Engineer: A tyrosine on a helix stands out among the hydrophobic residues of this site, on a plasmid stabilization protein from Bacteroidota. The target is: MAYKVVIEPDAQTDIDKAFEYYLSITDNAKVITNLYDDIEQAYNALKLNPFYQVRSKQYKALPLKHFPFLLFFEVLEKQRVVKILALFNTSQNPEKYP

The starting nanobody is: QVQLQESGGGLVQAGGSLRLSCAASGSILHIYTMGWYRQAPGKEREFVATIARVFREDYADSVKGRFTISRDNAKNTVYLQMNSLKPEDTAVYYCAVEARLRGSSSGSKRYWGQGTQVTVSS

Structure prediction before any mutation:
Amino acid sequence: MAYKVVIEPDAQTDIDKAFEYYLSITDNAKVITNLYDDIEQAYNALKLNPFYQVRSKQYKALPLKHFPFLLFFEVLEKQRVVKILALFNTSQNPEKYP
Amino acid sequence: QVQLQESGGGLVQAGGSLRLSCAASGSILHIYTMGWYRQAPGKEREFVATIARVFREDYADSVKGRFTISRDNAKNTVYLQMNSLKPEDTAVYYCAVEARLRGSSSGSKRYWGQGTQVTVSS
């Protein structure tokens, strides 16, 4: 049985800021599509299996495949819900993306 | 510029269903949020539902469980499936998008459609 994935308001704000950043530095639509695809891939992965290792403190994180971001989330086991709490930028130099 | 074309409104009996569509066209670089608002005669325009690009959905309490918003990003189109309609749902329904246009030096702006009439009879 899959989990329901919910994006919290602060996380949505983080995601919007990430899109706005890349829209401000490139006209290459492929970059924007790739960012969307990375987020969608992470979202769908959490629906199937949210049991990723915790690498810091008390919350779980999932890296995006091609962009330097971590999706922070928590799992509400009884409700089978995953709450995406934040998208955190782990790099100071986004121009090194693939 | 952005043009929004709503469709799917009409007359329906209480308990019935309607599906609204809104297609966005023009020199659009990116659409962040799409949504639906409604305005009954003599009342202020009120929020109905919004959907973000990455699947966050928000609904007014009065429609939760009866209305479902969705979007097709390839078509720049948002939909509102309205089930279990009540006379209180009678209003002009407006599509709205938050979008950034190609070549714009300013950030995103909100654009509104012309509205489509939904009438629910008892």

Analyst: That is the target's Tyr36. Numbering is sequential along each chain, not by an antibody scheme. All structures and effects on binding here are computed, not measured. Each variant is compared with the parent, the best design so far. The starting nanobody has no reliable pose.

Engineer: Arg53→Tyr with Phe55→Trp, in the binder's CDR2: good idea or bad idea for binding?

Analyst: Good idea; predicted affinity rises, and this becomes the parent. Tyr53 rests against the target's Phe19 and Tyr36. Trp55 hydrogen-bonds to the target's Tyr36 and packs against it, Ile39, Glu40 and Tyr43. Broad rings plausibly suit this hydrophobic surface, though neither edit earns credit alone.

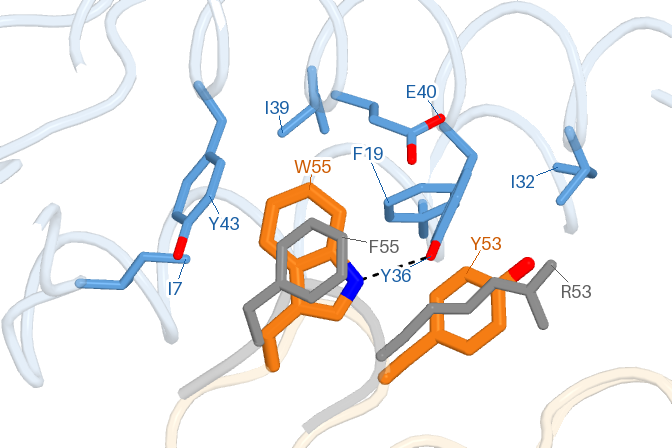
Arg53→Tyr and Phe55→Trp near the target's Phe19, Tyr36 and Tyr43, with old side chains gray, new ones orange and target residues blue. Throughout, dashed lines are the polar contacts of just the one model drawn; the text counts only contacts that most of the models share.

Engineer: Do Leu29→Tyr in CDR1 and Arg56→His in CDR2 make the binder less effective?

Analyst: Yes, far less in the prediction, with no dependable pose. In the parent, Leu29 touches the target's Leu23, while Arg56 lies along target residues Ile7, Glu8, Pro9 and Gln12, hydrogen-bonding to Ile7's backbone. Either change could be responsible.

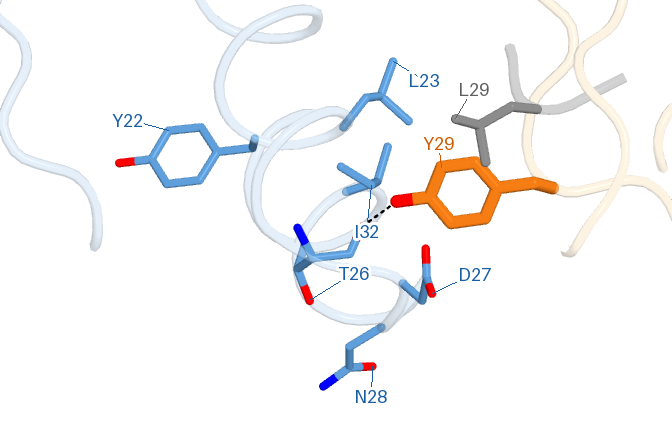
Leu29→Tyr near the target's Leu23, Thr26 and Asp27.

Engineer: Does Leu29→Tyr with CDR2's Asp58→Asn gain or lose affinity?

Analyst: It loses heavily in predicted affinity, and the pose becomes uncertain. The binder's Asp58 has no stable target contact to give up, so the contacts leave this unexplained.

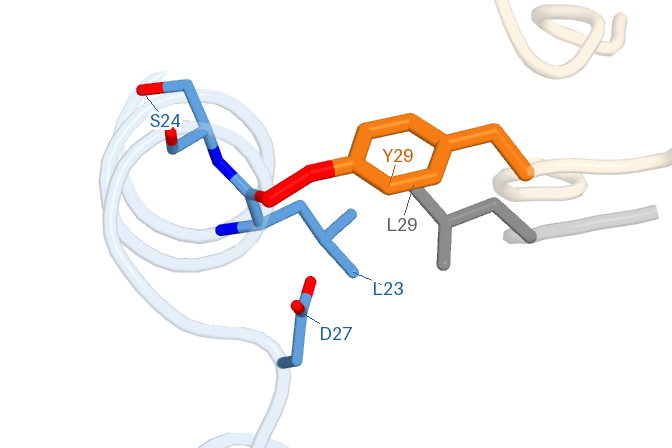
Leu29→Tyr beside the target's Leu23, Ser24 and Asp27.

Engineer: With Tyr32→Ser in CDR1 and Tyr53→Arg, does the binder become less sticky?

Analyst: Yes, it is modelled as less sticky. Ser32 gives up tyrosine's contacts with the target's Asp16 and Glu20. Arg53 keeps the target's Tyr36 but loses Phe19, which the binder's His30 picks up, apparently without compensating.

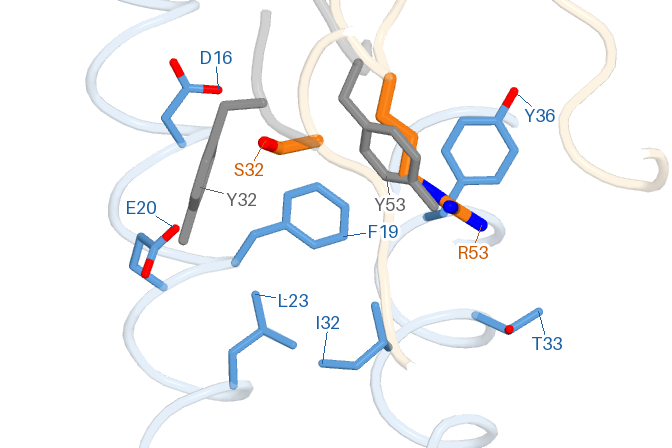
Tyr32→Ser and Tyr53→Arg with the target's Asp16, Phe19, Glu20 and Tyr36.

Engineer: Ala52→Ser in CDR2, plus Tyr53→Arg: good or bad for binding?

Analyst: Bad; predicted binding drops, and no clear pose emerges. The parent's Ala52 touches the target's Gln12. Serine adds polarity there as the neighboring ring disappears, and their effects can't be separated.

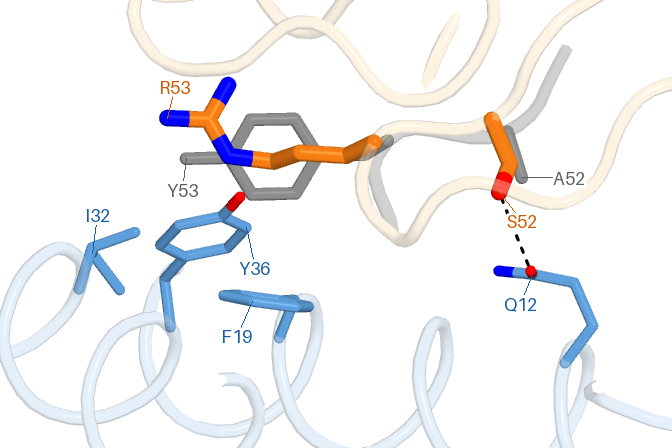
Ala52→Ser and Tyr53→Arg near the target's Gln12, Phe19 and Tyr36.

Engineer: Does Leu29→Tyr alone make the binder less effective?

Analyst: No, it is predicted to be about equally effective, so the parent stays. Tyr29 keeps the target's Leu23, adds Asp27 and Ala29, and hydrogen-bonds to Thr26's backbone. Contacts lost elsewhere, including the target's Asp16 and Ile7, may offset that. The earlier losses therefore seem to need Arg56→His or Asp58→Asn.

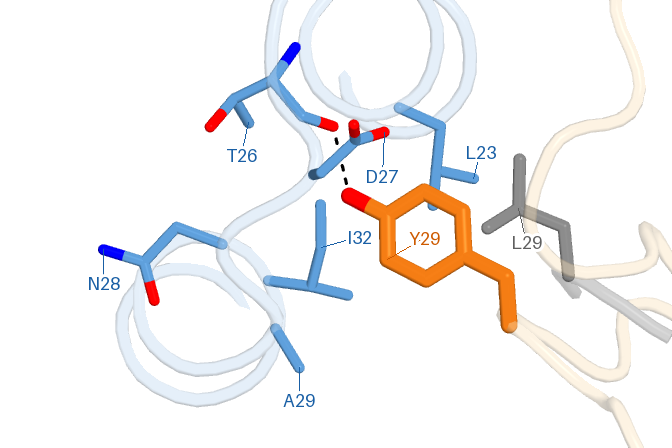
Leu29→Tyr with the target's Leu23, Thr26, Asp27 and Ala29.

Engineer: Explain whether Val54→Gly with Arg56→Tyr, both in CDR2, gains or loses affinity.

Analyst: It loses much of its computed affinity and has no trustworthy pose. Val54 sits against the target's Ile15, Phe19 and Tyr36. Glycine probably leaves a gap and loosens the loop, while tyrosine lacks Arg56's charge and flexibility.

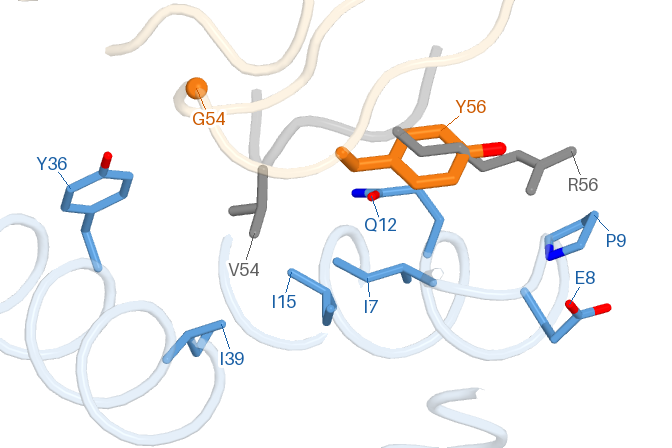
Val54→Gly and Arg56→Tyr near the target's Ile7, Gln12, Ile15 and Tyr36.

Engineer: Is the binder less sticky with just Tyr53→Arg?

Analyst: Yes, less sticky by prediction. Arg53 again touches the target's Tyr36 but not Phe19, and the binder's Tyr32 lets go of the target's Glu20. A charged chain seems to cover this aromatic pair less well than tyrosine does.

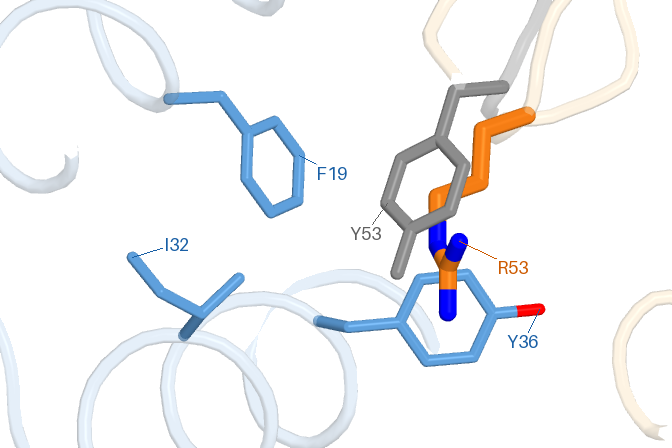
Tyr53→Arg beside the target's Phe19, Ile32 and Tyr36.

Engineer: Leu29→Tyr together with Val54→Ile: good idea or bad?

Analyst: Good; modelled affinity rises, and both edits carry forward. Tyr29 makes the same contacts as before. Ile54 keeps the target's Tyr36, trades Ile15 and Phe19 for Ile39 and Glu40, and hydrogen-bonds through its backbone to Gln12. The binder's Tyr53 gains the target's Ile32, and Trp55 gains Ile15. Since Tyr29 alone is neutral, the larger isoleucine probably helps, though it may need its partner.

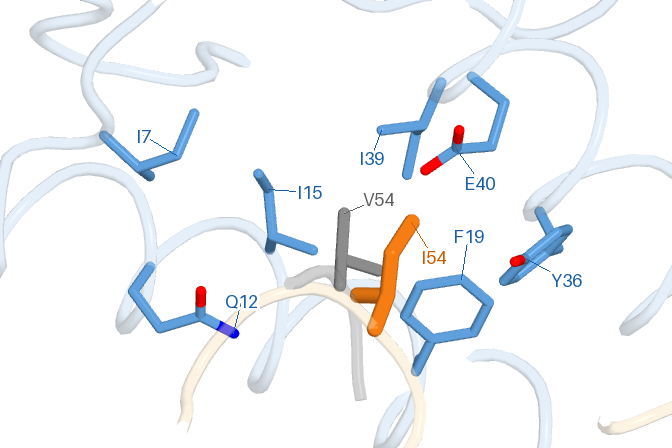
Val54→Ile among the target's Gln12, Tyr36, Ile39 and Glu40.

Engineer: Do Ile54→Leu and Arg56→Lys render the binder less effective?

Analyst: Yes, predicted binding falls sharply, with no settled pose. In this parent, Arg56 forms a salt bridge with the target's Asp16 and a backbone hydrogen bond to Gln12. Lysine keeps the charge and leucine the size, so shape may matter at either position.

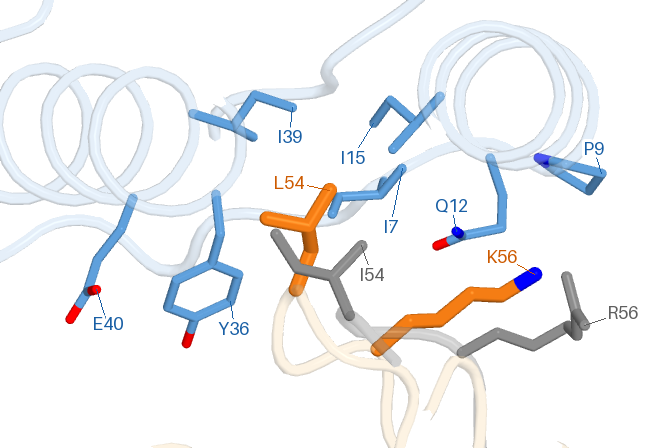
Ile54→Leu and Arg56→Lys near the target's Gln12, Tyr36 and Ile39.

Engineer: Is affinity gained or lost with Tyr29→Phe and Arg56→Asn?

Analyst: A great deal is lost in the prediction, along with any reliable pose. Phe29 lacks the hydroxyl that likely bonds to the target's Thr26 backbone, and short, neutral Asn56 cannot form a salt bridge with the target's Asp16. Their shares are unclear.

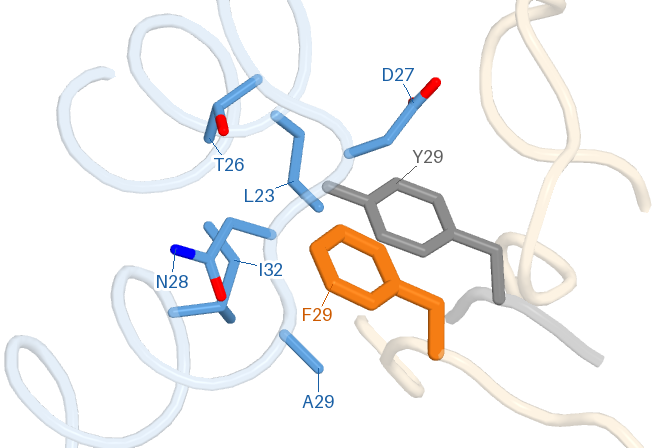
Tyr29→Phe near the target's Leu23, Thr26 and Asp27.

Engineer: With Arg56→His by itself, does the binder become less sticky?

Analyst: Yes, it is expected to be far less sticky, and its placement is uncertain. This isolates position 56. Histidine is shorter and mostly uncharged, so it probably cannot replace arginine alongside the target's Gln12 and Asp16.

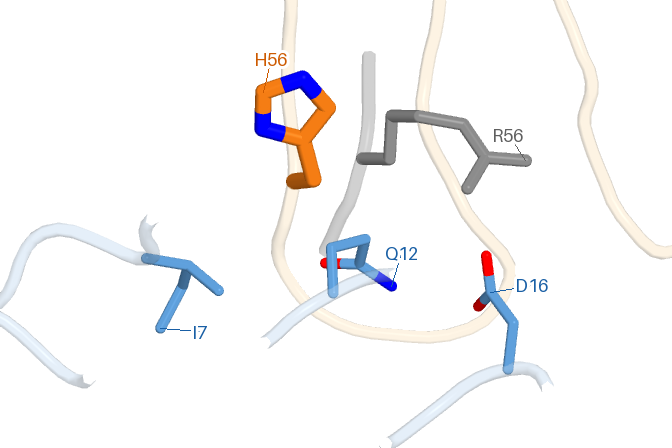
Arg56→His with the target's Ile7, Gln12 and Asp16.

Engineer: Trp55→Met plus Arg56→His: good or bad idea?

Analyst: Bad; computed binding drops steeply, leaving no convincing pose. The parent's Trp55 contacts target residues Ile7, Ile15, Ile39, Tyr43 and Ile84, and hydrogen-bonds to Glu40. Methionine offers less surface, but His56 alone already causes such a loss.

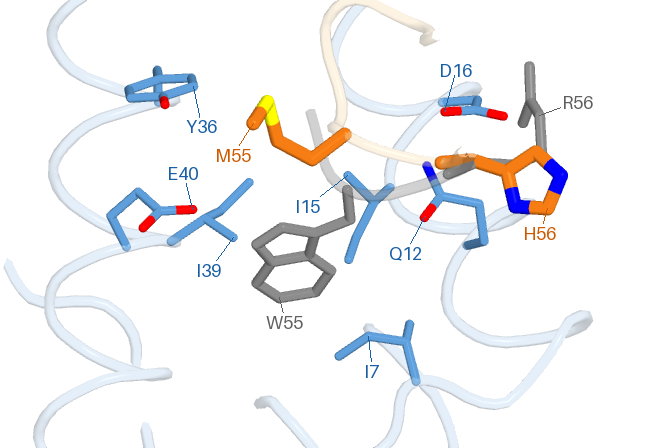
Trp55→Met and Arg56→His, laid onto the parent's pose, near the target's Ile15, Asp16, Ile39 and Glu40.

Engineer: Does Tyr32→Ser alone make the binder less effective?

Analyst: No, more effective by prediction, and it becomes the parent. Tyr32 touches the target's Leu23, whereas Ser32 makes no lasting contact. Arg100, in the binder's CDR3, exchanges a hydrogen bond to that leucine's backbone for packing against it and a salt bridge with the target's Glu20. The smaller residue may make room. Its earlier pairing, on another parent, includes Tyr53→Arg, which is unfavorable by itself.

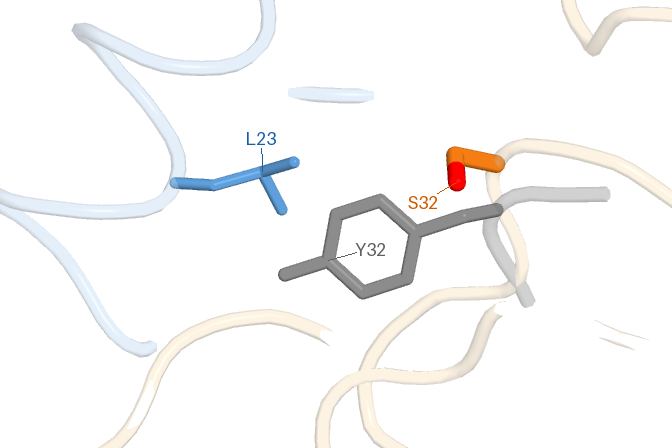
Tyr32→Ser beside the target's Leu23.

Engineer: Does the Tyr53→Phe variant gain or lose affinity?

Analyst: It loses a large amount of predicted affinity. Phe53 keeps the target's Phe19 and Tyr36 but loses Ile32. The binder's Tyr29 slips off the target's Asp27 and Ala29, and Ile54 off Ile39, while Arg56 shifts toward the target's Ile7 and Pro9. The hydroxyl may help seat the loops, but it shows no hydrogen bond to the target, so the contacts explain this only partly.

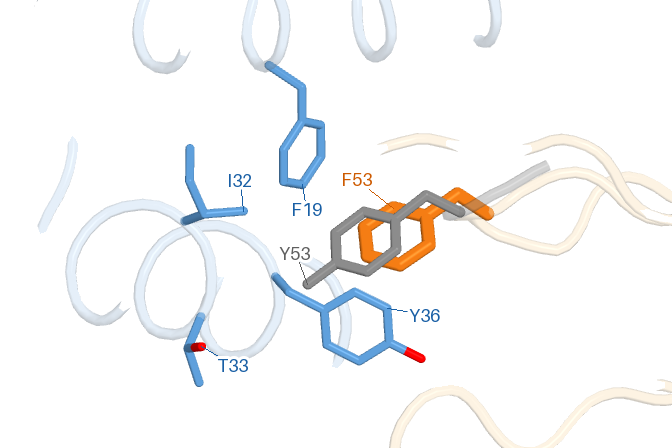
Tyr53→Phe with the target's Phe19, Ile32 and Tyr36.

Engineer: With Trp55→Asn and Arg100→Phe, is the binder less sticky?

Analyst: Yes, far less in the model, with no dependable pose. Asn55 is small and polar where tryptophan covers the target's Ile7, Tyr36, Ile39 and Tyr43, and Phe100 cannot form the salt bridge with the target's Glu20. Either could account for it.

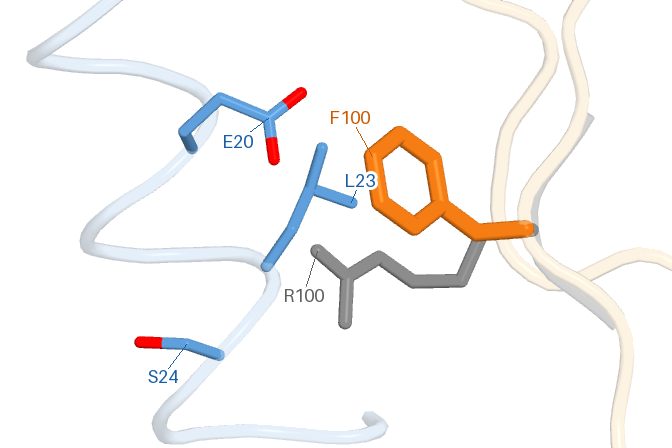
Arg100→Phe, laid onto the parent's pose, near the target's Glu20, Leu23 and Ser24.

Engineer: Which design is best overall?

Analyst: The one carrying Leu29→Tyr, Tyr32→Ser, Arg53→Tyr, Val54→Ile and Phe55→Trp. It has a confidently modelled interface and is predicted to bind far better than the start: QVQLQESGGGLVQAGGSLRLSCAASGSIYHISTMGWYRQAPGKEREFVATIAYIWREDYADSVKGRFTISRDNAKNTVYLQMNSLKPEDTAVYYCAVEARLRGSSSGSKRYWGQGTQVTVSS

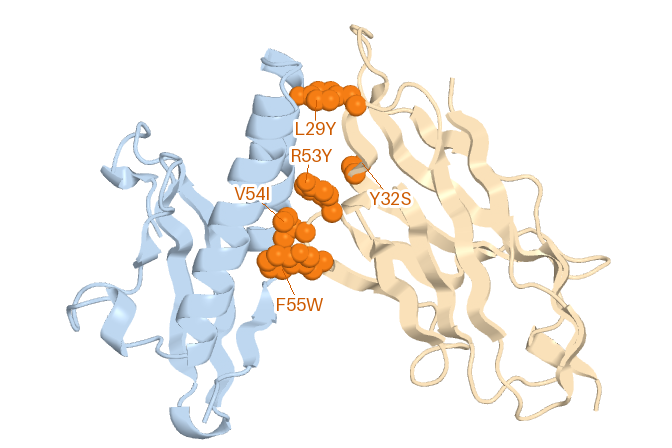
The final complex, with the target pale blue, the binder pale orange and side chains that differ from the start as orange spheres.

Engineer: What does this target want from a binder?

Analyst: The predictions favor a hydrophobic CDR2 gathered around the target's Tyr36. Binder position 53 prefers tyrosine, against Phe19 and Ile32. Isoleucine suits 54, against Ile15, Phe19 and Ile39, and tryptophan suits 55, reaching Ile7 and Tyr43 and hydrogen-bonding to Tyr36. Arginine is favored at 56, although its partners vary and it finally touches only the target's Gln12.

Around the target's Leu23, the favored arrangement has the binder's Tyr29 bonding to Thr26's backbone, His30 packing, a small residue at 32, and Arg100 pairing with Glu20.

The clearest things to avoid are arginine or phenylalanine at 53 and histidine at 56. Other replacements at 56, shrinking 54 or 55, and changing Asp58 or Arg100 look risky, on evidence from paired edits only. Even conservative swaps can cost much of the predicted binding here.